The target is a bacterial DUF4468 domain-containing protein.

Target sequence: MKTFLITLVAIFIMPSAYAKSPPQWLYNAIKVSNPNELAYFVQVSDSCPFTSDEINEITEGVLIRSRIKPLKDDIFVSGRIYLNLGISCVKLDGSSQVFAIKSAFGRYEPTPAIIYDYPFGFNGIGPKEYILTNFKSSTERAITAFVKSNFNL

Starting minibinder sequence: SEERQRRIFELAERVARRRQREFRRRLPPEYRDPESAGVYVRFGADEDGNVTLTFRAEAPDGRVVDESSERLTYEELEAAQ

Folding the sequences together gives this model.
């Protein structure tokens, strides 16, 4: 009984090992000469139950944990890869929001820039804590792809 | 100014991303999934905020599946966000 329960819990809480892996074209696109740094910028709608500062702090934490220097808003350098991180929210009754997390890589090449159409975002409905948890997870997936591409993992 | 450049860039980037998703939706069904084709947009904004968007879709073998281009004035860009 207890052994069976432990086995079932392990199965049900295993990480999403079968989550879609980014395609090779994305890995090729996000390869850079200096993968120890990554630029990013954040766009949070006014209706969200949190501030850009809260989102920036989470983003920095994910980057630092991956040993990547966060280059907040420092996009306008030729050839610089960046991560665009957006959240929009619509209030419902109570504390829940309909939210959309939009996350994608781009590259600044002084006019023009490039955006790569591979989304790391997530759409859902939930309170602040659920949105922040999913934002952190979305950011971690993007950073995982960046690391895998640049360190041949 | 740097602040103006940033605002124009952020606006153009938002619109470009939305139009890029619309571009993918118009592809043949076998290329609509992000895993099935590489889609990207190149965009540039002038000092007045007028933008040229150039979309491209590439099959996994590198063949160009589709391309299109559009130009938006700053007013059209603001209206499209």
């Amino acid at each position: 009984m207890k052994t069976f329960l432990i086995t079932l819990v392990a199965i049900f809480i295993m990480p999403s090992a079968y989550a879609k892996s980014p395609p090779q074209w994305l890995y090729n696109a996000i390869k850079v000469s200096n993968p120890n740094e990554l630029a990013y910028f954040v766009q949070v709608s006014d209706s969200c139950p949190f501030t850009s500062d809260e989102i920036n702090e989470i983003t920095e934490g994910v980057l630092i944990r991956s040993r990547i220097k966060p280059l907040k808003d420092d996009i306008f350098v030729s050839g610089r890869i960046y991560l665009n991180l957006g959240i929009s929210c619509v209030k419902l009754d109570g504390s829940s929001q309909v939210f959309a997390i939009k996350s994608a890589f781009g590259r600044y090449e002084p006019t023009p820039a490039i955006i790569y159409d591979y989304p790391f975002g997530f759409n859902g409905i939930g309170p602040k804590e659920y949105i922040l948890t999913n934002f952190k997870s979305s950011t971690e997936r993007a950073i995982t792809a960046f690391v895998k591409s640049n360190f041949n993992l | 100014s740097e602040e103006r450049q940033r605002r124009i860039f952020e606006l153009a980037e938002r619109v470009a991303r939305r139009r890029q998703r619309e571009f993918r939706r118009r592809l043949p069904p076998e290329y609509r999934d992000p895993e099935s084709a590489g889609v990207y947009v190149r965009f540039g904004a002038d000092e007045d905020g007028n933008v040229t968007l150039t979309f491209r879709a590439e099959a996994p073998d590198g063949r160009v599946v589709d391309e299109s281009s559009e130009r938006l004035t700053y007013e059209e860009l603001e209206a499209a966000q």

All structures and binding effects described here are predicted by computation, and none has been measured in the laboratory.

## Variant 1: F43I

The starting design is the first incumbent. F43I replaces its strand residue Phe43, which packs against target Ala113 and Ile115 and pairs with the Ala113 backbone. In prediction, the swap looks like a large step backward. Ile43 keeps the same partners, so the contacts do not explain the loss.

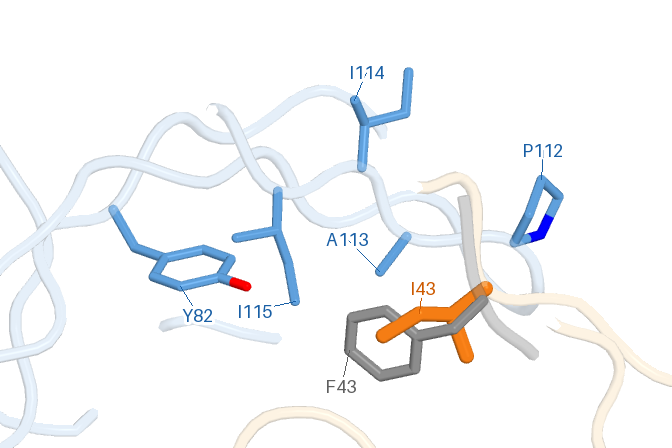
F43I beside target Ala113 and Ile115, with the old side chain gray, the new one orange and target residues blue. These views use one predicted model apiece and draw its polar contacts as dashes; the description keeps to bonds found in a majority of the models.

## Variant 2: R14S+R17F+V39H

Binder Arg14 grazes target Gln43, Arg17 rests on target Ile115, and Val39 meets target Asp117 through packing and backbone pairing. When all three change, the predicted result is impaired binding. Ser14 has no stable partner, Phe17 lies against target Lys102 and Ala104, and His39 keeps only the backbone bond. No single swap can be blamed.

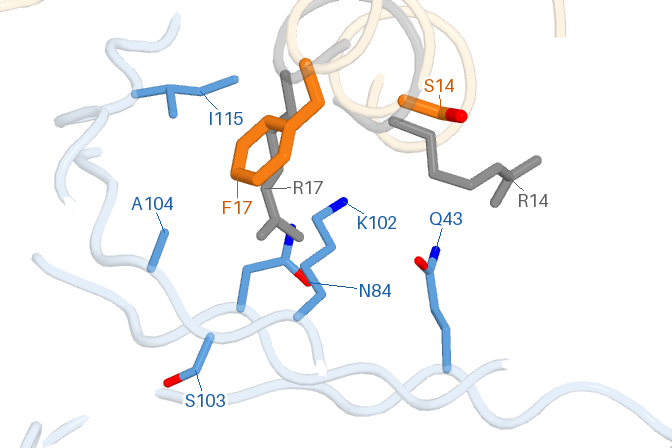
R17F and R14S with target Gln43, Lys102, Ala104 and Ile115.

## Variant 3: Q20E

Gln20, on the binder's first helix, hydrogen-bonds to the backbone of target Ile115 and leans on Asp117. The Q20E variant is predicted to lose much of its affinity. No reliable bound arrangement emerges. Glutamate probably suffers from bringing negative charge near Asp117 and from being unable to donate a side-chain hydrogen bond.

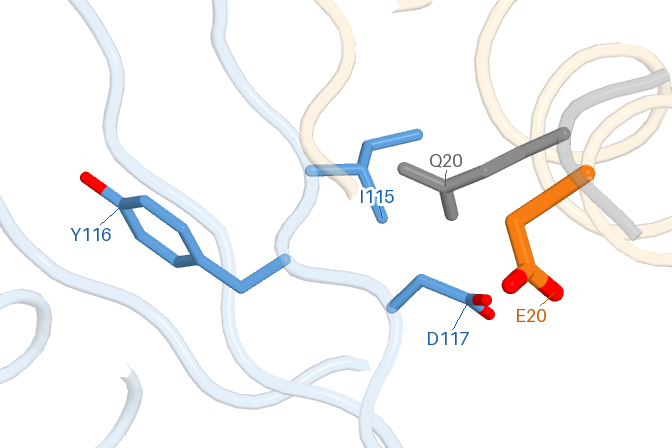
Q20E overlaid on the earlier pose, with target Ile115, Tyr116 and Asp117.

## Variant 4: Q5Y+R24Q

Binder Gln5 only brushes target Tyr108, whereas Arg24 holds target Asp117 by a salt bridge and a hydrogen bond to its backbone. With Q5Y+R24Q, the modelled association deteriorates sharply. The binder cannot be placed with confidence. Losing the Arg24 charge is a plausible cause, although Q5Y may contribute.

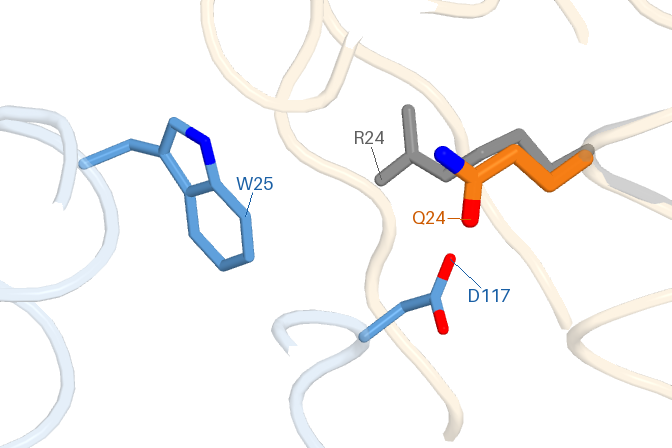
R24Q overlaid on the earlier pose, with target Trp25 and Asp117.

## Variant 5: A37Y

Ala37 sits in a binder loop, in marginal contact with target Trp25. One would expect the A37Y variant to bind more weakly than the incumbent. Tyr37 engages Trp25 no further, while binder Pro34 leaves target Tyr118 and binder Arg42 loses its salt bridge to target Glu109. The added bulk may unsettle the loop.

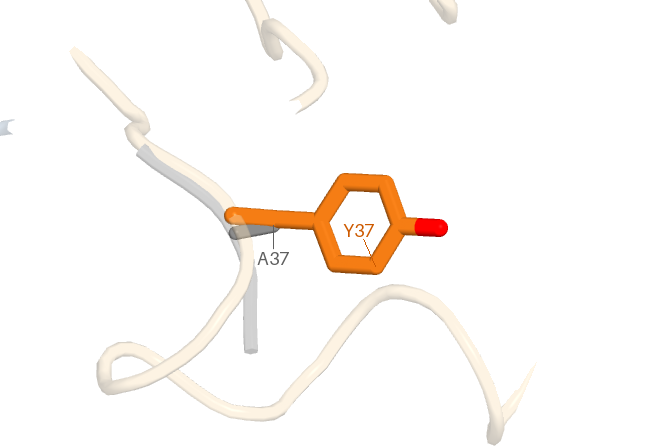
A37Y, with no target residue close enough to be drawn.

## Variant 6: R6F+R17F

On the binder helix, Arg6 forms a salt bridge and a hydrogen bond with target Asp73 and touches Phe76, while Arg17 contacts target Ile115. Introduced together, R6F+R17F improve the predicted affinity, and this variant becomes the incumbent.

Phe6 packs against target Phe41, Asp73 and Phe76, and Phe17 covers target Lys102, Ala104 and Ile115. New salt bridges join binder Glu13 to target Lys102 and binder Arg21 to target Asp117. The rings probably suit these largely nonpolar patches, and less positive charge near Lys102 may help, but neither swap is tested alone.

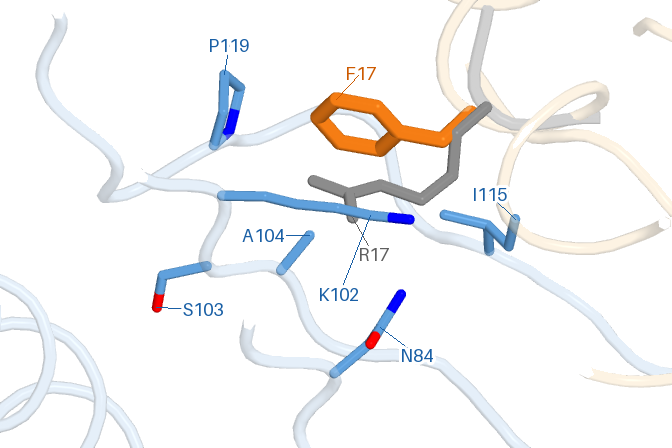
R17F with target Lys102, Ala104 and Ile115.

## Variant 7: Q5M

In the new incumbent, binder Gln5 lies against target Phe76. The Q5M swap looks like a setback for predicted binding. Met5 makes no lasting contact, and binder Glu13 loses its hydrogen bond to target Tyr82. A more hydrophobic side chain is apparently not enough to engage Phe76 from here.

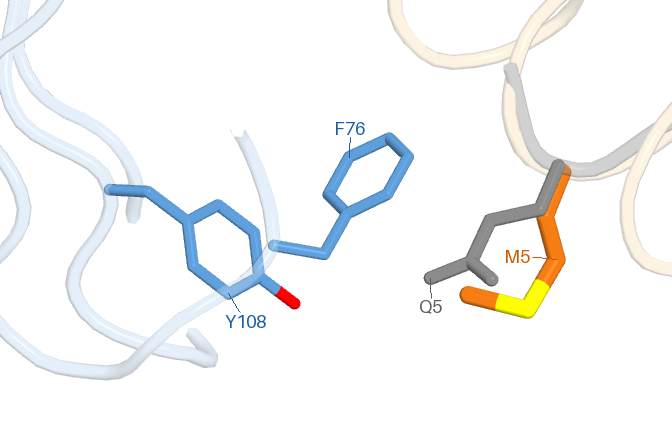
Q5M with target Phe76 and Tyr108.

## Variant 8: Q20M

Binder Gln20 now packs against target Ile115 and Asp117 without its original hydrogen bond. Changing it to methionine enhances computed binding, and Q20M is carried forward. Met20 keeps both neighbors and adds target Tyr116. A flexible nonpolar chain probably fits here better than an amide with no bonding partner on the target.

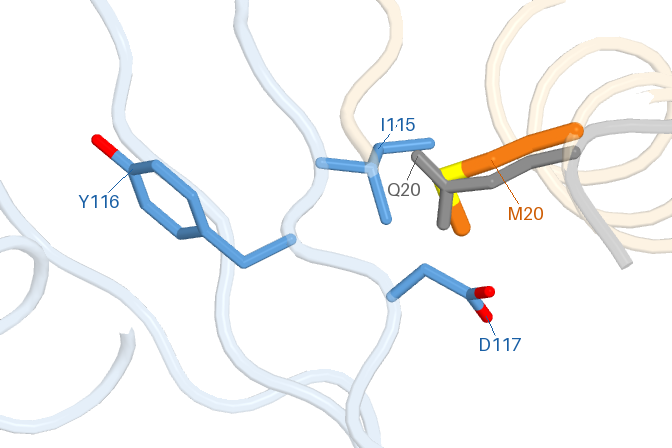
Q20M with target Ile115, Tyr116 and Asp117.

## Variant 9: R24K+P34L

Binder Arg24 grips both the charge and the backbone of target Asp117. In the binder loop, Pro34 rests on target Tyr118, and its backbone hydrogen-bonds to target Trp25. The R24K+P34L variant is predicted to lose affinity heavily. Its bound pose is uncertain. Lysine offers fewer hydrogen-bond donors and leucine removes proline's rigidity, so either swap could be responsible.

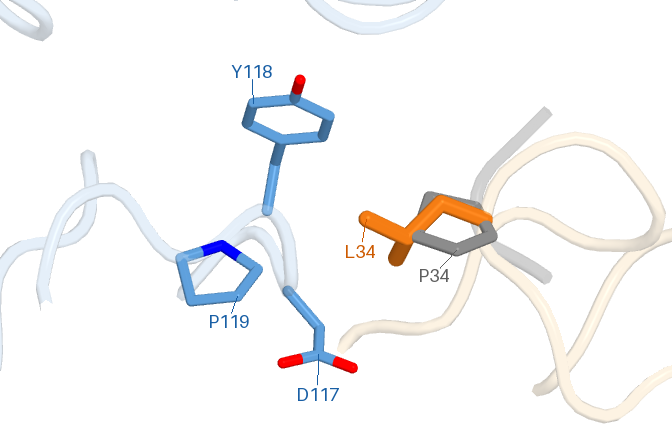
P34L with target Asp117, Tyr118 and Pro119.

## Variant 10: E10Q+E35Q+R42K

Binder Glu10 skims target Phe41 and Gln43, the loop's Glu35 skims target Ser21 and Pro23, and the strand's Arg42 sits on target Pro112. With E10Q+E35Q+R42K, the modelled association improves, and all three swaps enter the incumbent.

Gln10 settles on Phe41, Gln35 hydrogen-bonds to the Ser21 backbone and packs against Pro23, and Lys42 reaches target Ile114 as well as Pro112. Neutral amides may be easier to bury than carboxylates, although each swap's share is unknown.

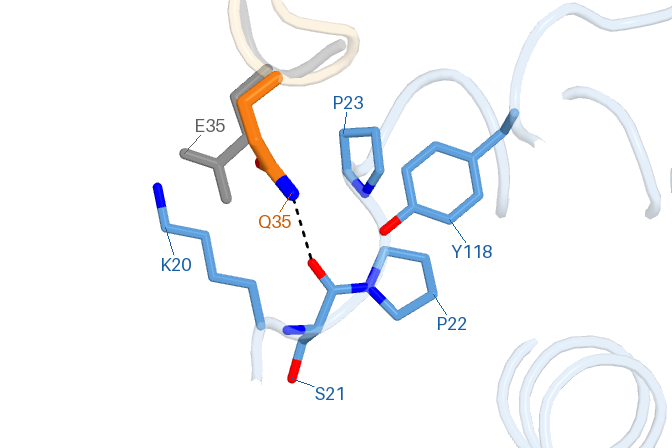
E35Q with target Lys20, Ser21, Pro22 and Pro23.

## Variant 11: R21W+V39H

Binder Arg21 forms a salt bridge with target Asp117 and touches Pro119, while binder Val39 packs and pairs with Asp117. One would expect R21W+V39H to bind far more weakly than the incumbent. Trp21 finds no steady partner, His39 retains only backbone pairing, and binder Arg24 loses its hydrogen bond to the Asp117 backbone. These combined losses around Asp117 probably account for the decline.

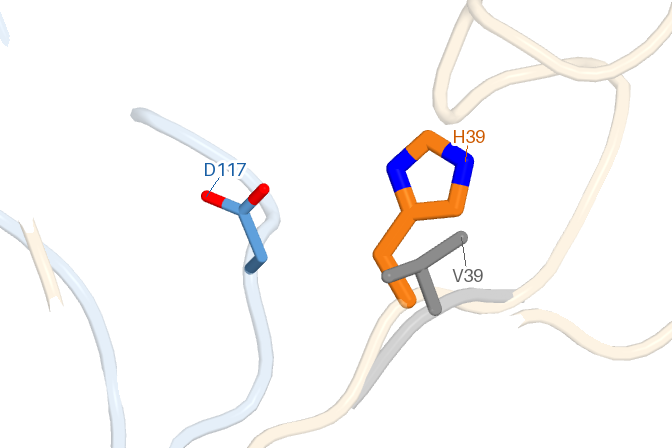
V39H with target Asp117.

## Variant 12: F6L+E13K

Binder Phe6 contacts target Phe41, Asp73 and Phe76. Binder Glu13 lies against target Phe41 and Ile115, hydrogen-bonds to Asn84 and forms a salt bridge with Lys102. Introducing F6L+E13K severely compromises predicted affinity. Leu6 gives up Asp73, and Lys13 loses Phe41 and both polar bonds. Reversing the charge near Lys102 is a likely cost, though the smaller leucine may add to it.

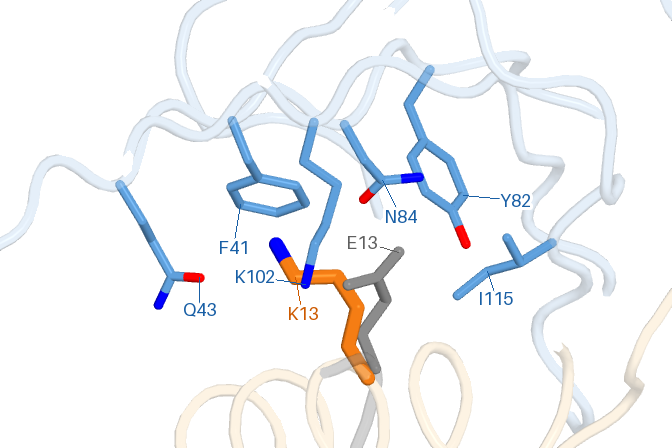
E13K with target Phe41, Asn84, Lys102 and Ile115.

## Variant 13: M20L

Binder Met20 spans target Ile115, Tyr116 and Asp117. For predicted binding, M20L looks like a wash, and the incumbent keeps methionine. Leu20 touches Ile115 and Asp117 but misses Tyr116, which suggests that nonpolar character matters more here than that extra contact.

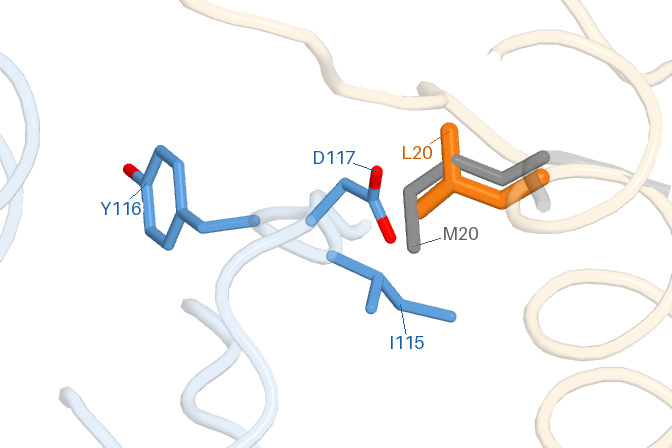
M20L with target Ile115, Tyr116 and Asp117.

## Variant 14: F6R+F17R

Binder Phe6 occupies the patch around target Phe41 and Phe76, and Phe17 covers target Lys102, Ala104 and Ile115. When both revert to arginine, computed binding is greatly impaired. Arg6 merely grazes Phe76, Arg17 keeps only Ile115, and binder Glu13 loses its salt bridge to Lys102. This supports the value of the aromatic pair without separating its members.

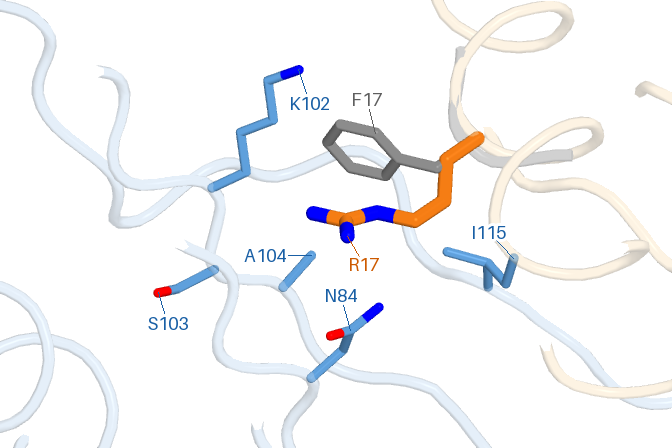
F17R with target Lys102, Ala104 and Ile115.

## Variant 15: E13R

E13R changes only binder Glu13, the polar partner of target Asn84 and Lys102. The variant is predicted to lose affinity. Arg13 hydrogen-bonds to target Gln43 and Asn84, but the salt bridge is gone and binder Arg21 now lies near the like-charged Lys102. Together with variant 12, this suggests a preference for negative charge at position 13.

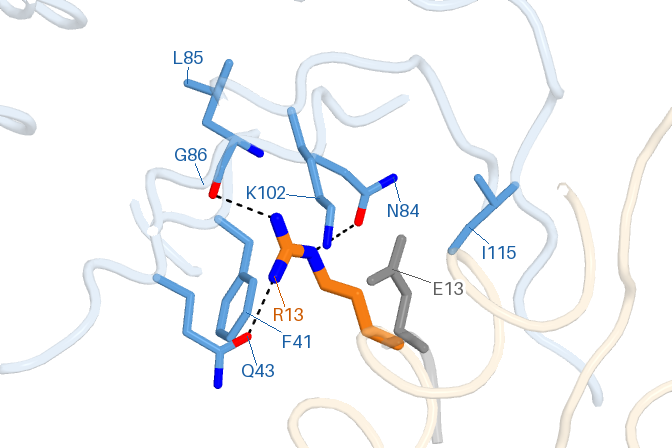
E13R with target Gln43, Asn84 and Lys102.

## Variant 16: R21Y

Binder Arg21 pairs its charge with target Asp117 and rests against Pro119. With R21Y, the modelled association deteriorates. Tyr21 has no persistent contact, and binder Met20 slips off target Tyr116. Like tryptophan earlier, tyrosine cannot replace the salt bridge, which is the likely cause.

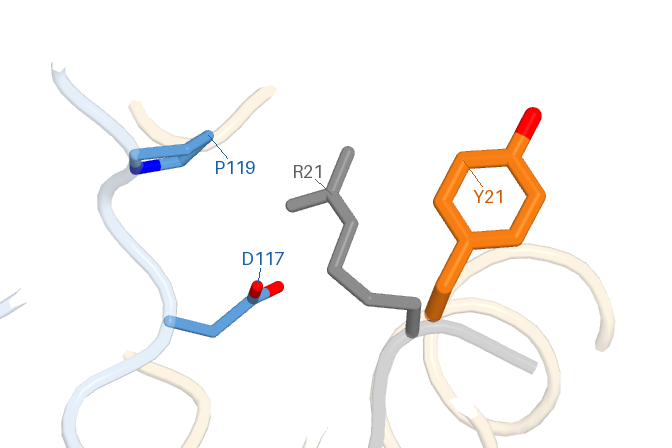
R21Y with target Asp117 and Pro119.

## Variant 17: R24K+F43M

Binder Arg24 bonds to the side chain and backbone of target Asp117, and binder Phe43 lies across target Ala113 and Ile115. One would expect R24K+F43M to bind much more weakly than the incumbent. Lys24 keeps the salt bridge but not the backbone hydrogen bond, and Met43 still pairs with Ala113 but no longer packs against it. Binder Met20 also loses target Ile115 and Tyr116. Side-chain shape may matter at either swapped position, or at both.

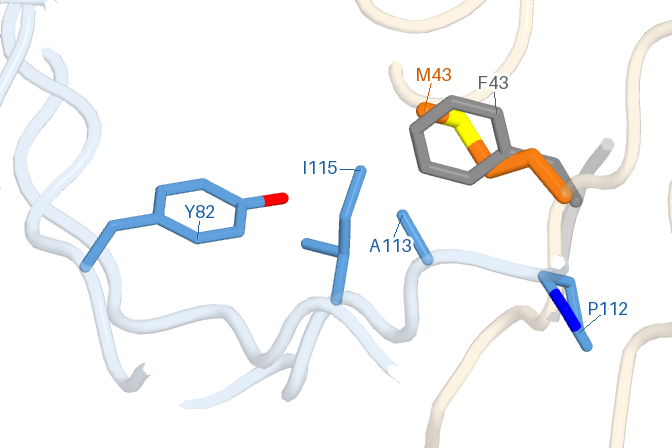
F43M with target Tyr82, Ala113 and Ile115.

## What the predictions favor

The best design is variant 10, which carries R6F+E10Q+R17F+Q20M+E35Q+R42K. It is predicted to bind far better than the starting design, with a confidently modelled interface.

Final sequence: SEERQFRIFQLAERVAFRRMREFRRRLPPEYRDPQSAGVYVKFGADEDGNVTLTFRAEAPDGRVVDESSERLTYEELEAAQ

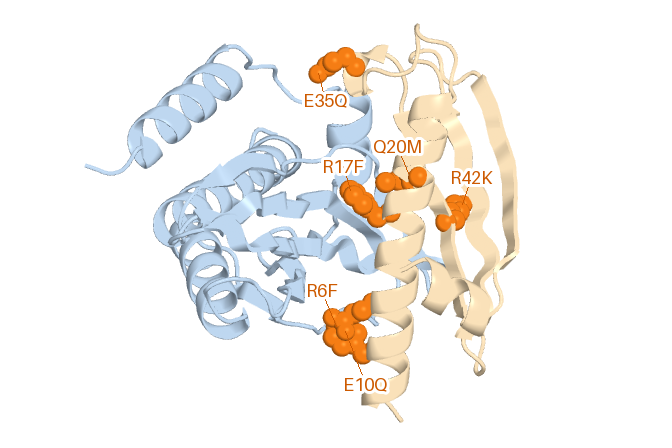
The final complex, with the target pale blue, the binder pale orange and side chains that differ from the start as orange spheres.

The predictions favor a binder strand whose Val39, Val41 and Phe43 pair with the backbone of target Asp117, Ile115 and Ala113. Along the binder helix, they favor aromatic rings at 6 and 9 against target Phe41 and Phe76, another at 17 over target Ala104 and Ile115, and methionine or leucine at 20. Charges do best when matched, with binder Glu13 facing target Lys102 and binder Arg21 and Arg24 holding target Asp117. Glutamines at binder positions 10 and 35 and lysine at 42 are favored as a group.

Single swaps in the binder argue against methionine at 5, arginine at 13, glutamate at 20, tyrosine at 21 or 37, and isoleucine at 43. Replacing Arg24, Pro34 or Val39 also appears unfavorable, although that evidence comes only from combined swaps.